# Side-chain chemistry at a hemerythrin-like surface

This site on a bacterial hemerythrin-like domain-containing protein posed a problem of mixed chemistry. Its helices and a neighbouring loop placed aromatic and aliphatic groups among arginines, asparagines and exposed backbone. A 73-residue minibinder had to cover the nonpolar surface without paying too much to strip water from the polar groups.

Target sequence: MPVERLLEELNRVVDISRQEPPPSSFLSLLETHEWLDEHFLLHQEALLAQDLLLALQILEKVEEGQREHIRVEEEILLPVYARAGQIPGGNPEFYINEHRKMLTILDGFKETLPRLIEKSPGERRREIIELFDQGYWFKRLLEHHDNREENILYPVLDGVTSEEEREELLEKCFPE

Starting binder: GPEERMLQAQIKQIKENLEFQAADPDGSFTREQAQEIARLVLEADDQRKAVEIYYDNMAKGQGDKVLEDLRAQ

The two are predicted to dock like this:
Amino acid sequence: MPVERLLEELNRVVDISRQEPPPSSFLSLLETHEWLDEHFLLHQEALLAQDLLLALQILEKVEEGQREHIRVEEEILLPVYARAGQIPGGNPEFYINEHRKMLTILDGFKETLPRLIEKSPGERRREIIELFDQGYWFKRLLEHHDNREENILYPVLDGVTSEEEREELLEKCFPE
Amino acid sequence: GPEERMLQAQIKQIKENLEFQAADPDGSFTREQAQEIARLVLEADDQRKAVEIYYDNMAKGQGDKVLEDLRAQ
Repeated sequence: MPVERLLEELNRVVDISRQEPPPSSFLSLLETHEWLDEHFLLHQEALLAQDLLLALQILEKVEEGQREHIRVEEEILLPVYARAGQIPGGNPEFYINEHRKMLTILDGFKETLPRLIEKSPGERRREIIELFDQGYWFKRLLEHHDNREENILYPVLDGVTSEEEREELLEKCFPE
Repeated sequence: GPEERMLQAQIKQIKENLEFQAADPDGSFTREQAQEIARLVLEADDQRKAVEIYYDNMAKGQGDKVLEDLRAQ
């Protein structure tokens, strides 16, 4: 197959596989995931710099944002999601259990940082390494959870709501 | 169509969960078990049923029954 023809075929496949979501889509909530991910990285950058007060301030913002996102999903979205019936891999208990574990880990980070402020810079380095190890597992849990939402929860919500209802629900998910 | 995209998303989620479980010391599966489960799901004559078996057991906390139920299919 000539290279030009192969490149045209690959471009055609990419275009087809990139179907746009409906004009208002629950996939817009992925913007919140991106915000939370970026701010957790900023928290980790502050940890690397041993600027523990800044690291704690950023972590408090991450935790606040994560709790609000979880509240929206559990209180507003899961009741609507129930319209779809049982979906293997999208069982509500998976989302709820993952949410509880995420918040427990974040609470652990928030409890640890004030203790590190009382230690010398040399003593902090080993505990900061342990925080990055725990942060690795937190990011793995987030990625697995966020993939479940992107691949199952949000598309299913698009499918069980009218465009008007979806717009109203999304406004509740993004308060002014 | 949409049903096939959902099935592929569910299978992808199973593969991710198996990797997570195999890496977790307290996980439900050894690496060898996770590889066998993945093979059984991917090669199943009825993949929709295999996906249902996997997730029904996992939702009930019955990870230990996944291999048995997949093999019985």

All structures and effects described here came from computational prediction, and none was confirmed by experiment.

In the starting model, the binder's first helix ran along the target from I152 to W137, while its third helix met target P88, G89 and F94. Each variant was compared with the working design, meaning the best design up to that point.

## 1. Y55R

Y55R, in the binder's third helix, was predicted to be strongly deleterious. The tyrosine had rested against target P88, G89 and F94, whereas the arginine variant could not be placed reliably. A flexible, charged side chain was probably a poor substitute for a ring on this largely nonpolar patch.

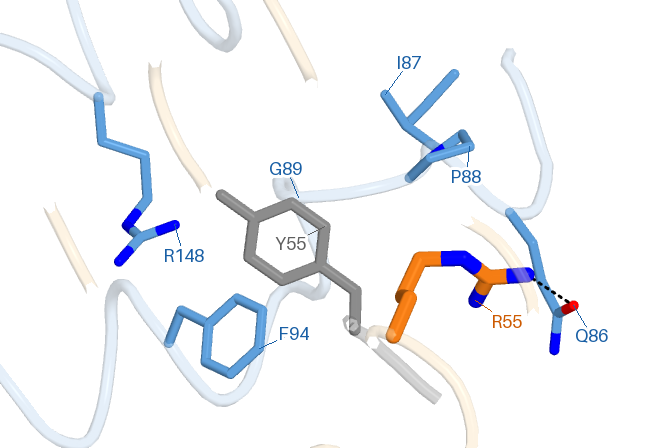
Y55R near target P88, G89 and F94, with the old side chain gray, the new one orange and target residues blue. Only one of the repeated predictions is pictured each time, with dashes for its possible hydrogen bonds; the text follows the consensus of the predictions, so the two can differ.

## 2. D24F

The loop edit D24F was predicted to impair binding severely. The aspartate had made no consistent target contact, and the variant's pose was uncertain, so contacts did not explain the loss.

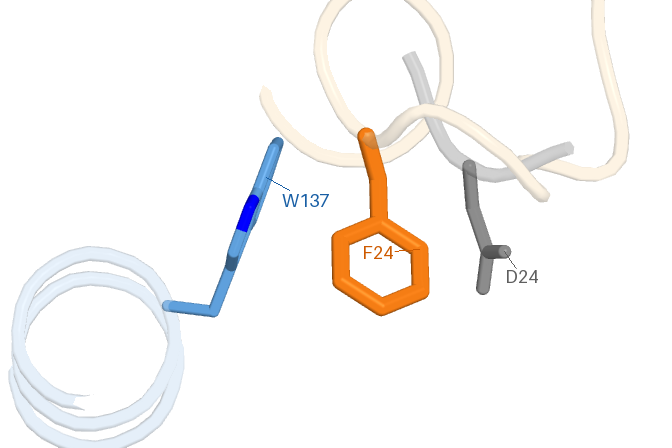
D24F beside target W137.

## 3. Q10I

For Q10I, in the first helix, the predicted effect was strongly negative. Glutamine had hydrogen-bonded to the backbone of target P88, which an isoleucine side chain cannot do. No dependable pose emerged, but a wholly nonpolar group may have suited this exposed backbone poorly.

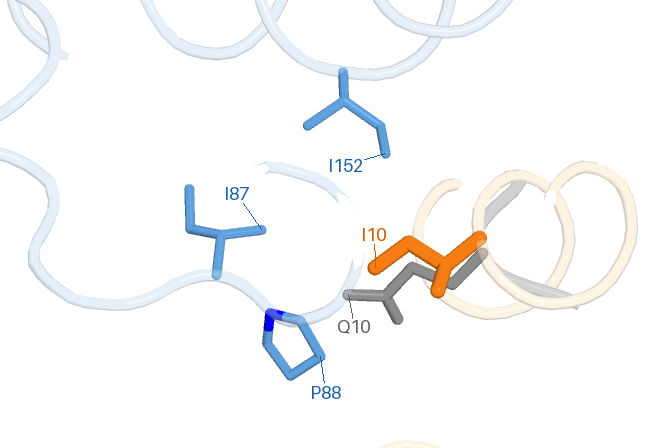
Q10I laid onto the earlier design's pose, with target I87, P88 and I152.

## 4. Q13R

Q13R was predicted to destabilize the complex greatly. From the middle of the first helix, glutamine had hydrogen-bonded to target H144 and lain against both H144 and R148. The variant's placement was unresolved, though a long cation so near target R148 plausibly brought repulsion or crowding.

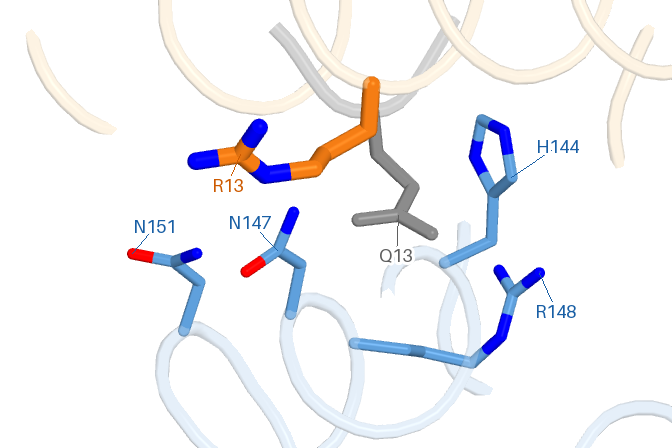
Q13R among target H144, N147, R148 and N151.

## 5. M6S

M6S, early in the first helix, was predicted to be highly deleterious. Methionine had leaned on target I152, and with serine no credible arrangement was found. A short, polar side chain presumably could not cover that aliphatic surface.

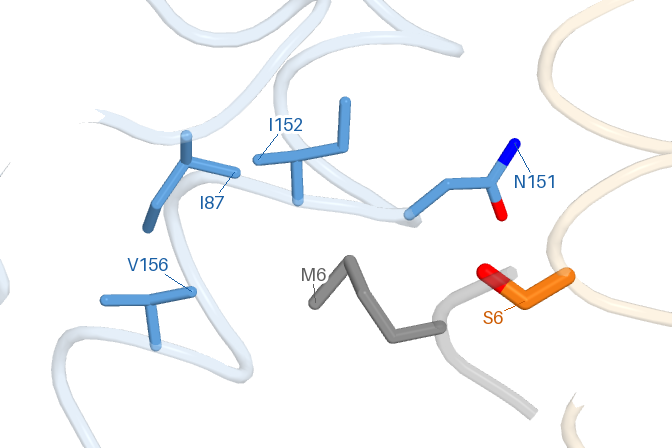
M6S near target I87, I152 and V156.

## 6. M6A

M6A was predicted to impair binding. Alanine lost the contact with target I152, and the binder shifted. Binder N17 gained hydrogen bonds to target H144 and R148, but binder Q13 lost its bonds to H144, and binder A9 left target N151. Both edits at position 6 suggested a need for nonpolar reach.

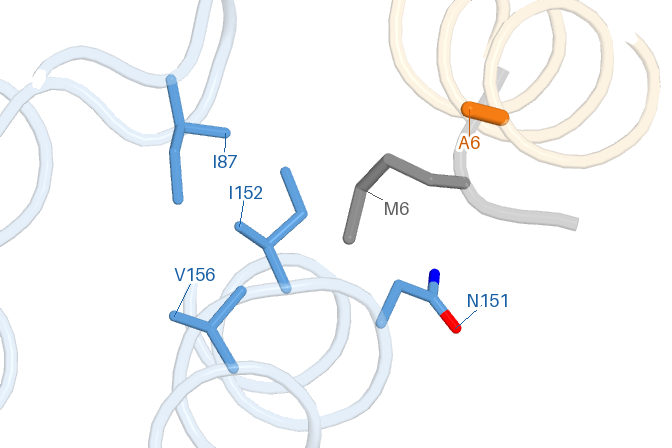
M6A with target N151, I152 and V156.

## 7. Q10T

Q10T was predicted to be neutral and was not retained. Threonine touched target P88 instead of hydrogen-bonding to its backbone. Elsewhere, binder D24 and P25 met target W137, while binder Q13 lost its hydrogen bonds to target H144. Gains and losses may have cancelled, and the bond to P88 appeared replaceable.

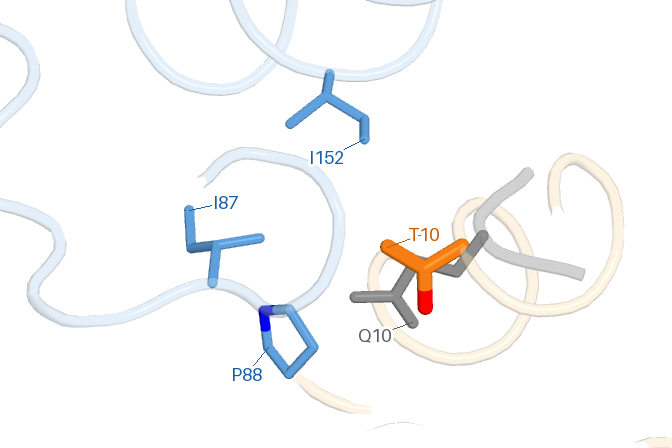
Q10T beside target I87, P88 and I152.

## 8. A59K

A59K, in the third helix, had a negative predicted effect. Alanine had only grazed target N91, E93 and F94, and lysine made similarly faint contact with target Q86 and N91. Such marginal contacts offered no clear explanation.

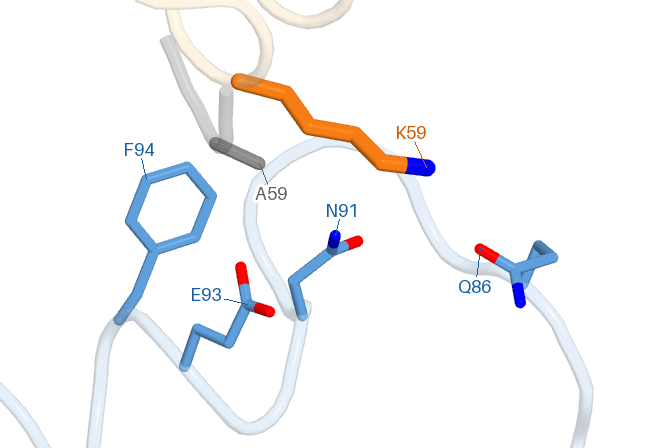
A59K near target Q86, N91, E93 and F94.

## 9. Q10N

Q10N was predicted to destabilize the complex severely, leaving no trustworthy pose. Asparagine kept the amide but was one carbon shorter, perhaps too short to reach the backbone of target P88. Since threonine was tolerated and isoleucine was not, this position seemed to depend on shape and polarity together.

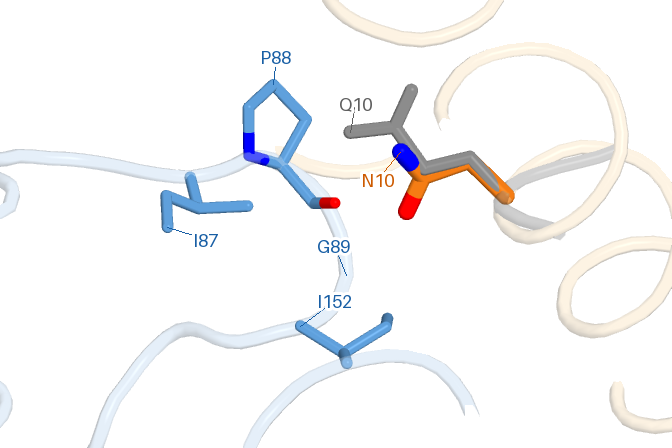
Q10N overlaid on the earlier design's pose, with target I87, P88 and G89.

## 10. F20L

F20L, late in the first helix, was predicted to improve binding. Phenylalanine had contacted target W137, R140 and L141, whereas leucine settled against R140 and H144. The smaller, branched side chain may have fitted the target helix more comfortably while remaining hydrophobic. F20L entered the working design.

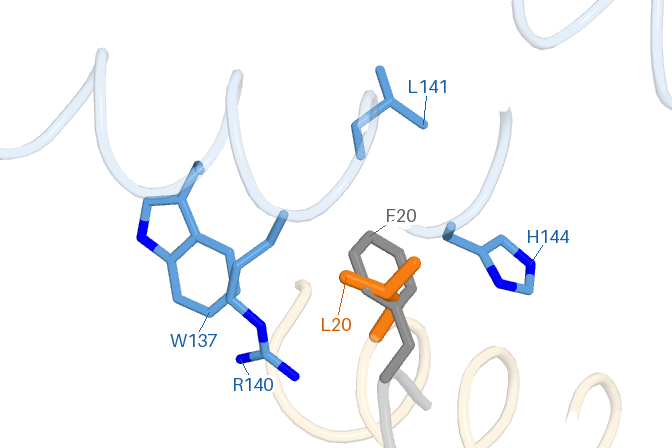
F20L among target W137, R140, L141 and H144.

## 11. A9I

A9I, in the first helix, was predicted to be beneficial. Both residues touched target N151, but isoleucine offered more surface and probably filled the space better. Binder Q13 also gained contact with target G89, and binder L20 with target L141. The edit was carried forward with F20L.

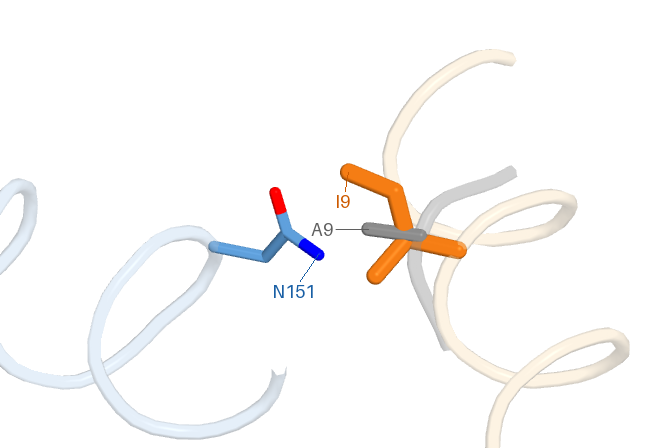
A9I beside target N151.

## 12. E16K

The charge reversal E16K was predicted to be deleterious. In the working design, this first-helix glutamate had hydrogen-bonded to target H144 and N147. Lysine still touched H144 but lost both bonds and put a positive charge near target R140, a likely source of repulsion. Binder N17 also lost its hydrogen bond to H144.

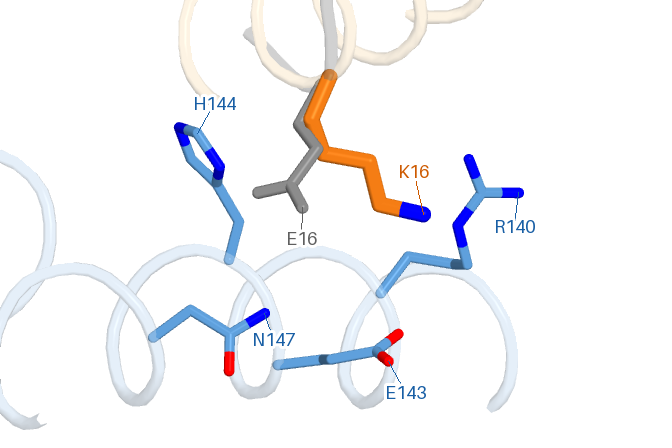
E16K with target R140, E143, H144 and N147.

## 13. M58R

The predicted effect of M58R, in the third helix, was strongly negative. Arginine lay against target F94 as methionine had, yet binder A59 lost contact with F94, binder Q13 with target G89, and binder N17 its hydrogen bond to target H144. The larger, charged group may have disturbed the fit well beyond its own position.

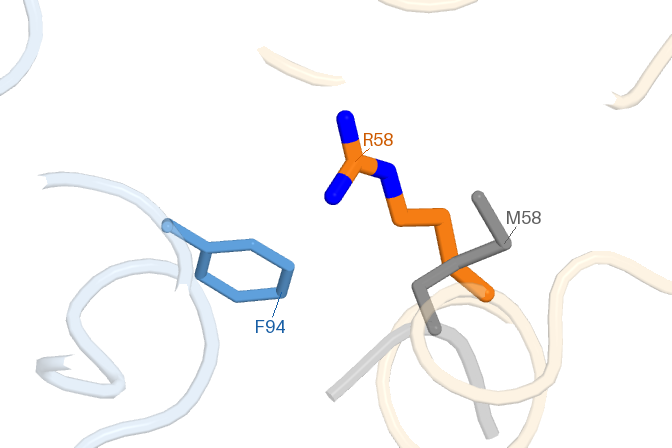
M58R beside target F94.

## 14. Q13L

Q13L was predicted to stabilize the complex. In the working design, glutamine had touched target G89 and R148 and hydrogen-bonded to the latter. Leucine nestled among target H144, N147, R148 and I152, while binder N17 lost its bond to H144.

Polar residues also present carbon surfaces, and covering these apparently outweighed the lost hydrogen bonds, without the charge that arginine had brought here. Q13L joined A9I/F20L in the working design.

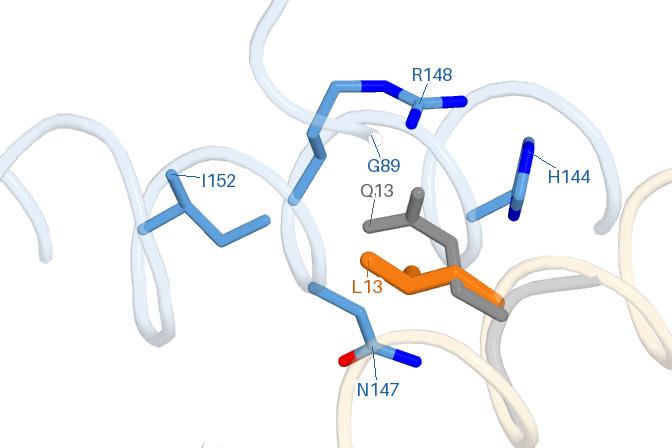
Q13L among target G89, H144, N147, R148 and I152.

## 15. L20A

L20A was predicted to impair binding greatly. Leucine had by then spanned target W137, R140, L141 and H144, but alanine kept no lasting contact. The binder moved, and its D24 parted from W137. Although leucine had outperformed phenylalanine, the position evidently still needed substantial nonpolar bulk.

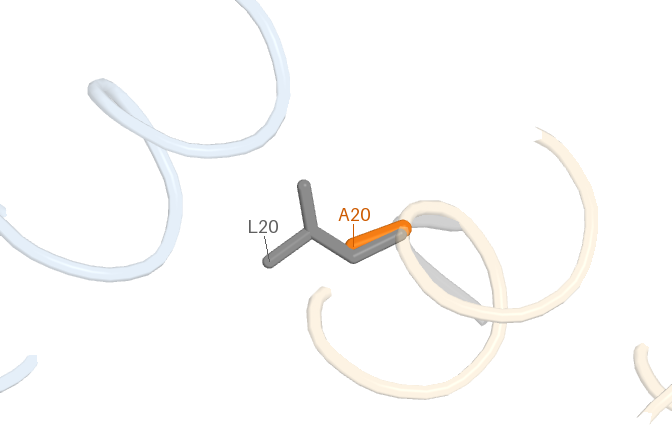
L20A, with the old binder laid onto the new pose.

## 16. I9V

I9V was predicted to leave binding essentially unchanged. Valine preserved the contacts that isoleucine now made with target N151 and I152, suggesting that the extra carbon added little. The working design kept isoleucine.

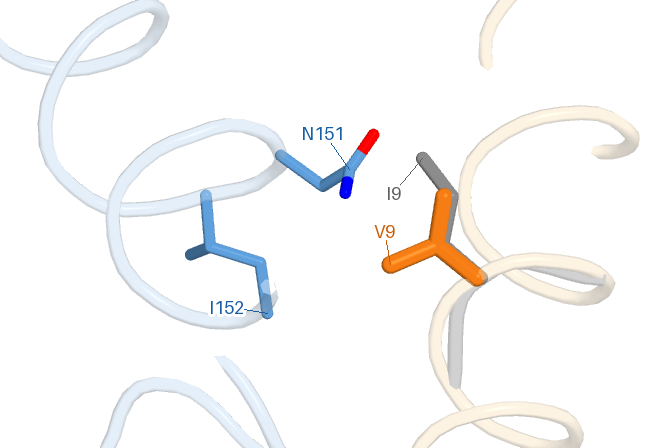
I9V beside target N151 and I152.

## The final design and what the target wanted

The best design overall was A9I/Q13L/F20L, with a confidently modelled interface and a large predicted improvement over the start.

Final binder: GPEERMLQIQIKLIKENLELQAADPDGSFTREQAQEIARLVLEADDQRKAVEIYYDNMAKGQGDKVLEDLRAQ

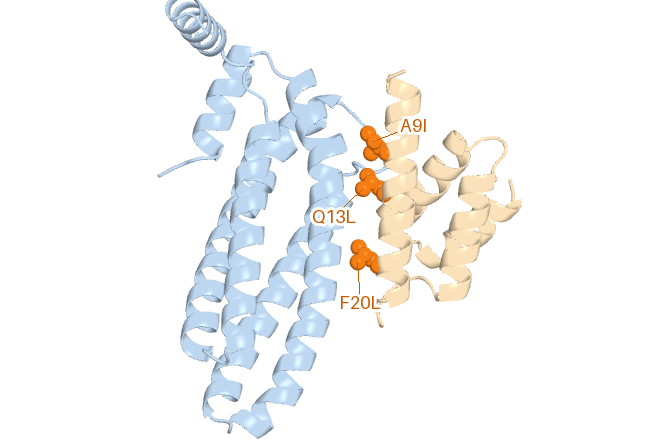
The whole final complex, with the target pale blue, the binder pale orange and side chains that differ from the start as orange spheres.

The predictions favored an aliphatic face on the binder's first helix. This meant methionine at 6 reaching target I152, isoleucine or valine at 9 against target N151 and I152, leucine at 13 beside target H144 and R148, and leucine at 20 spanning target W137 to H144. On the third helix, they favored aromatic Y55, nonpolar M58 and small A59 around target F94.

Polar groups were favored at particular places: glutamine or threonine at binder position 10 beside target P88, and glutamate at 16 by target H144 and N147. The final model also paired binder E19 with target R140 and binder D24 with target K101 in salt bridges, although no variant isolated their contribution.

The predictions argued against positive charge at binder positions 13, 16, 55, 58 and 59, very small side chains at 6 and 20, isoleucine or asparagine at 10, and phenylalanine at 24.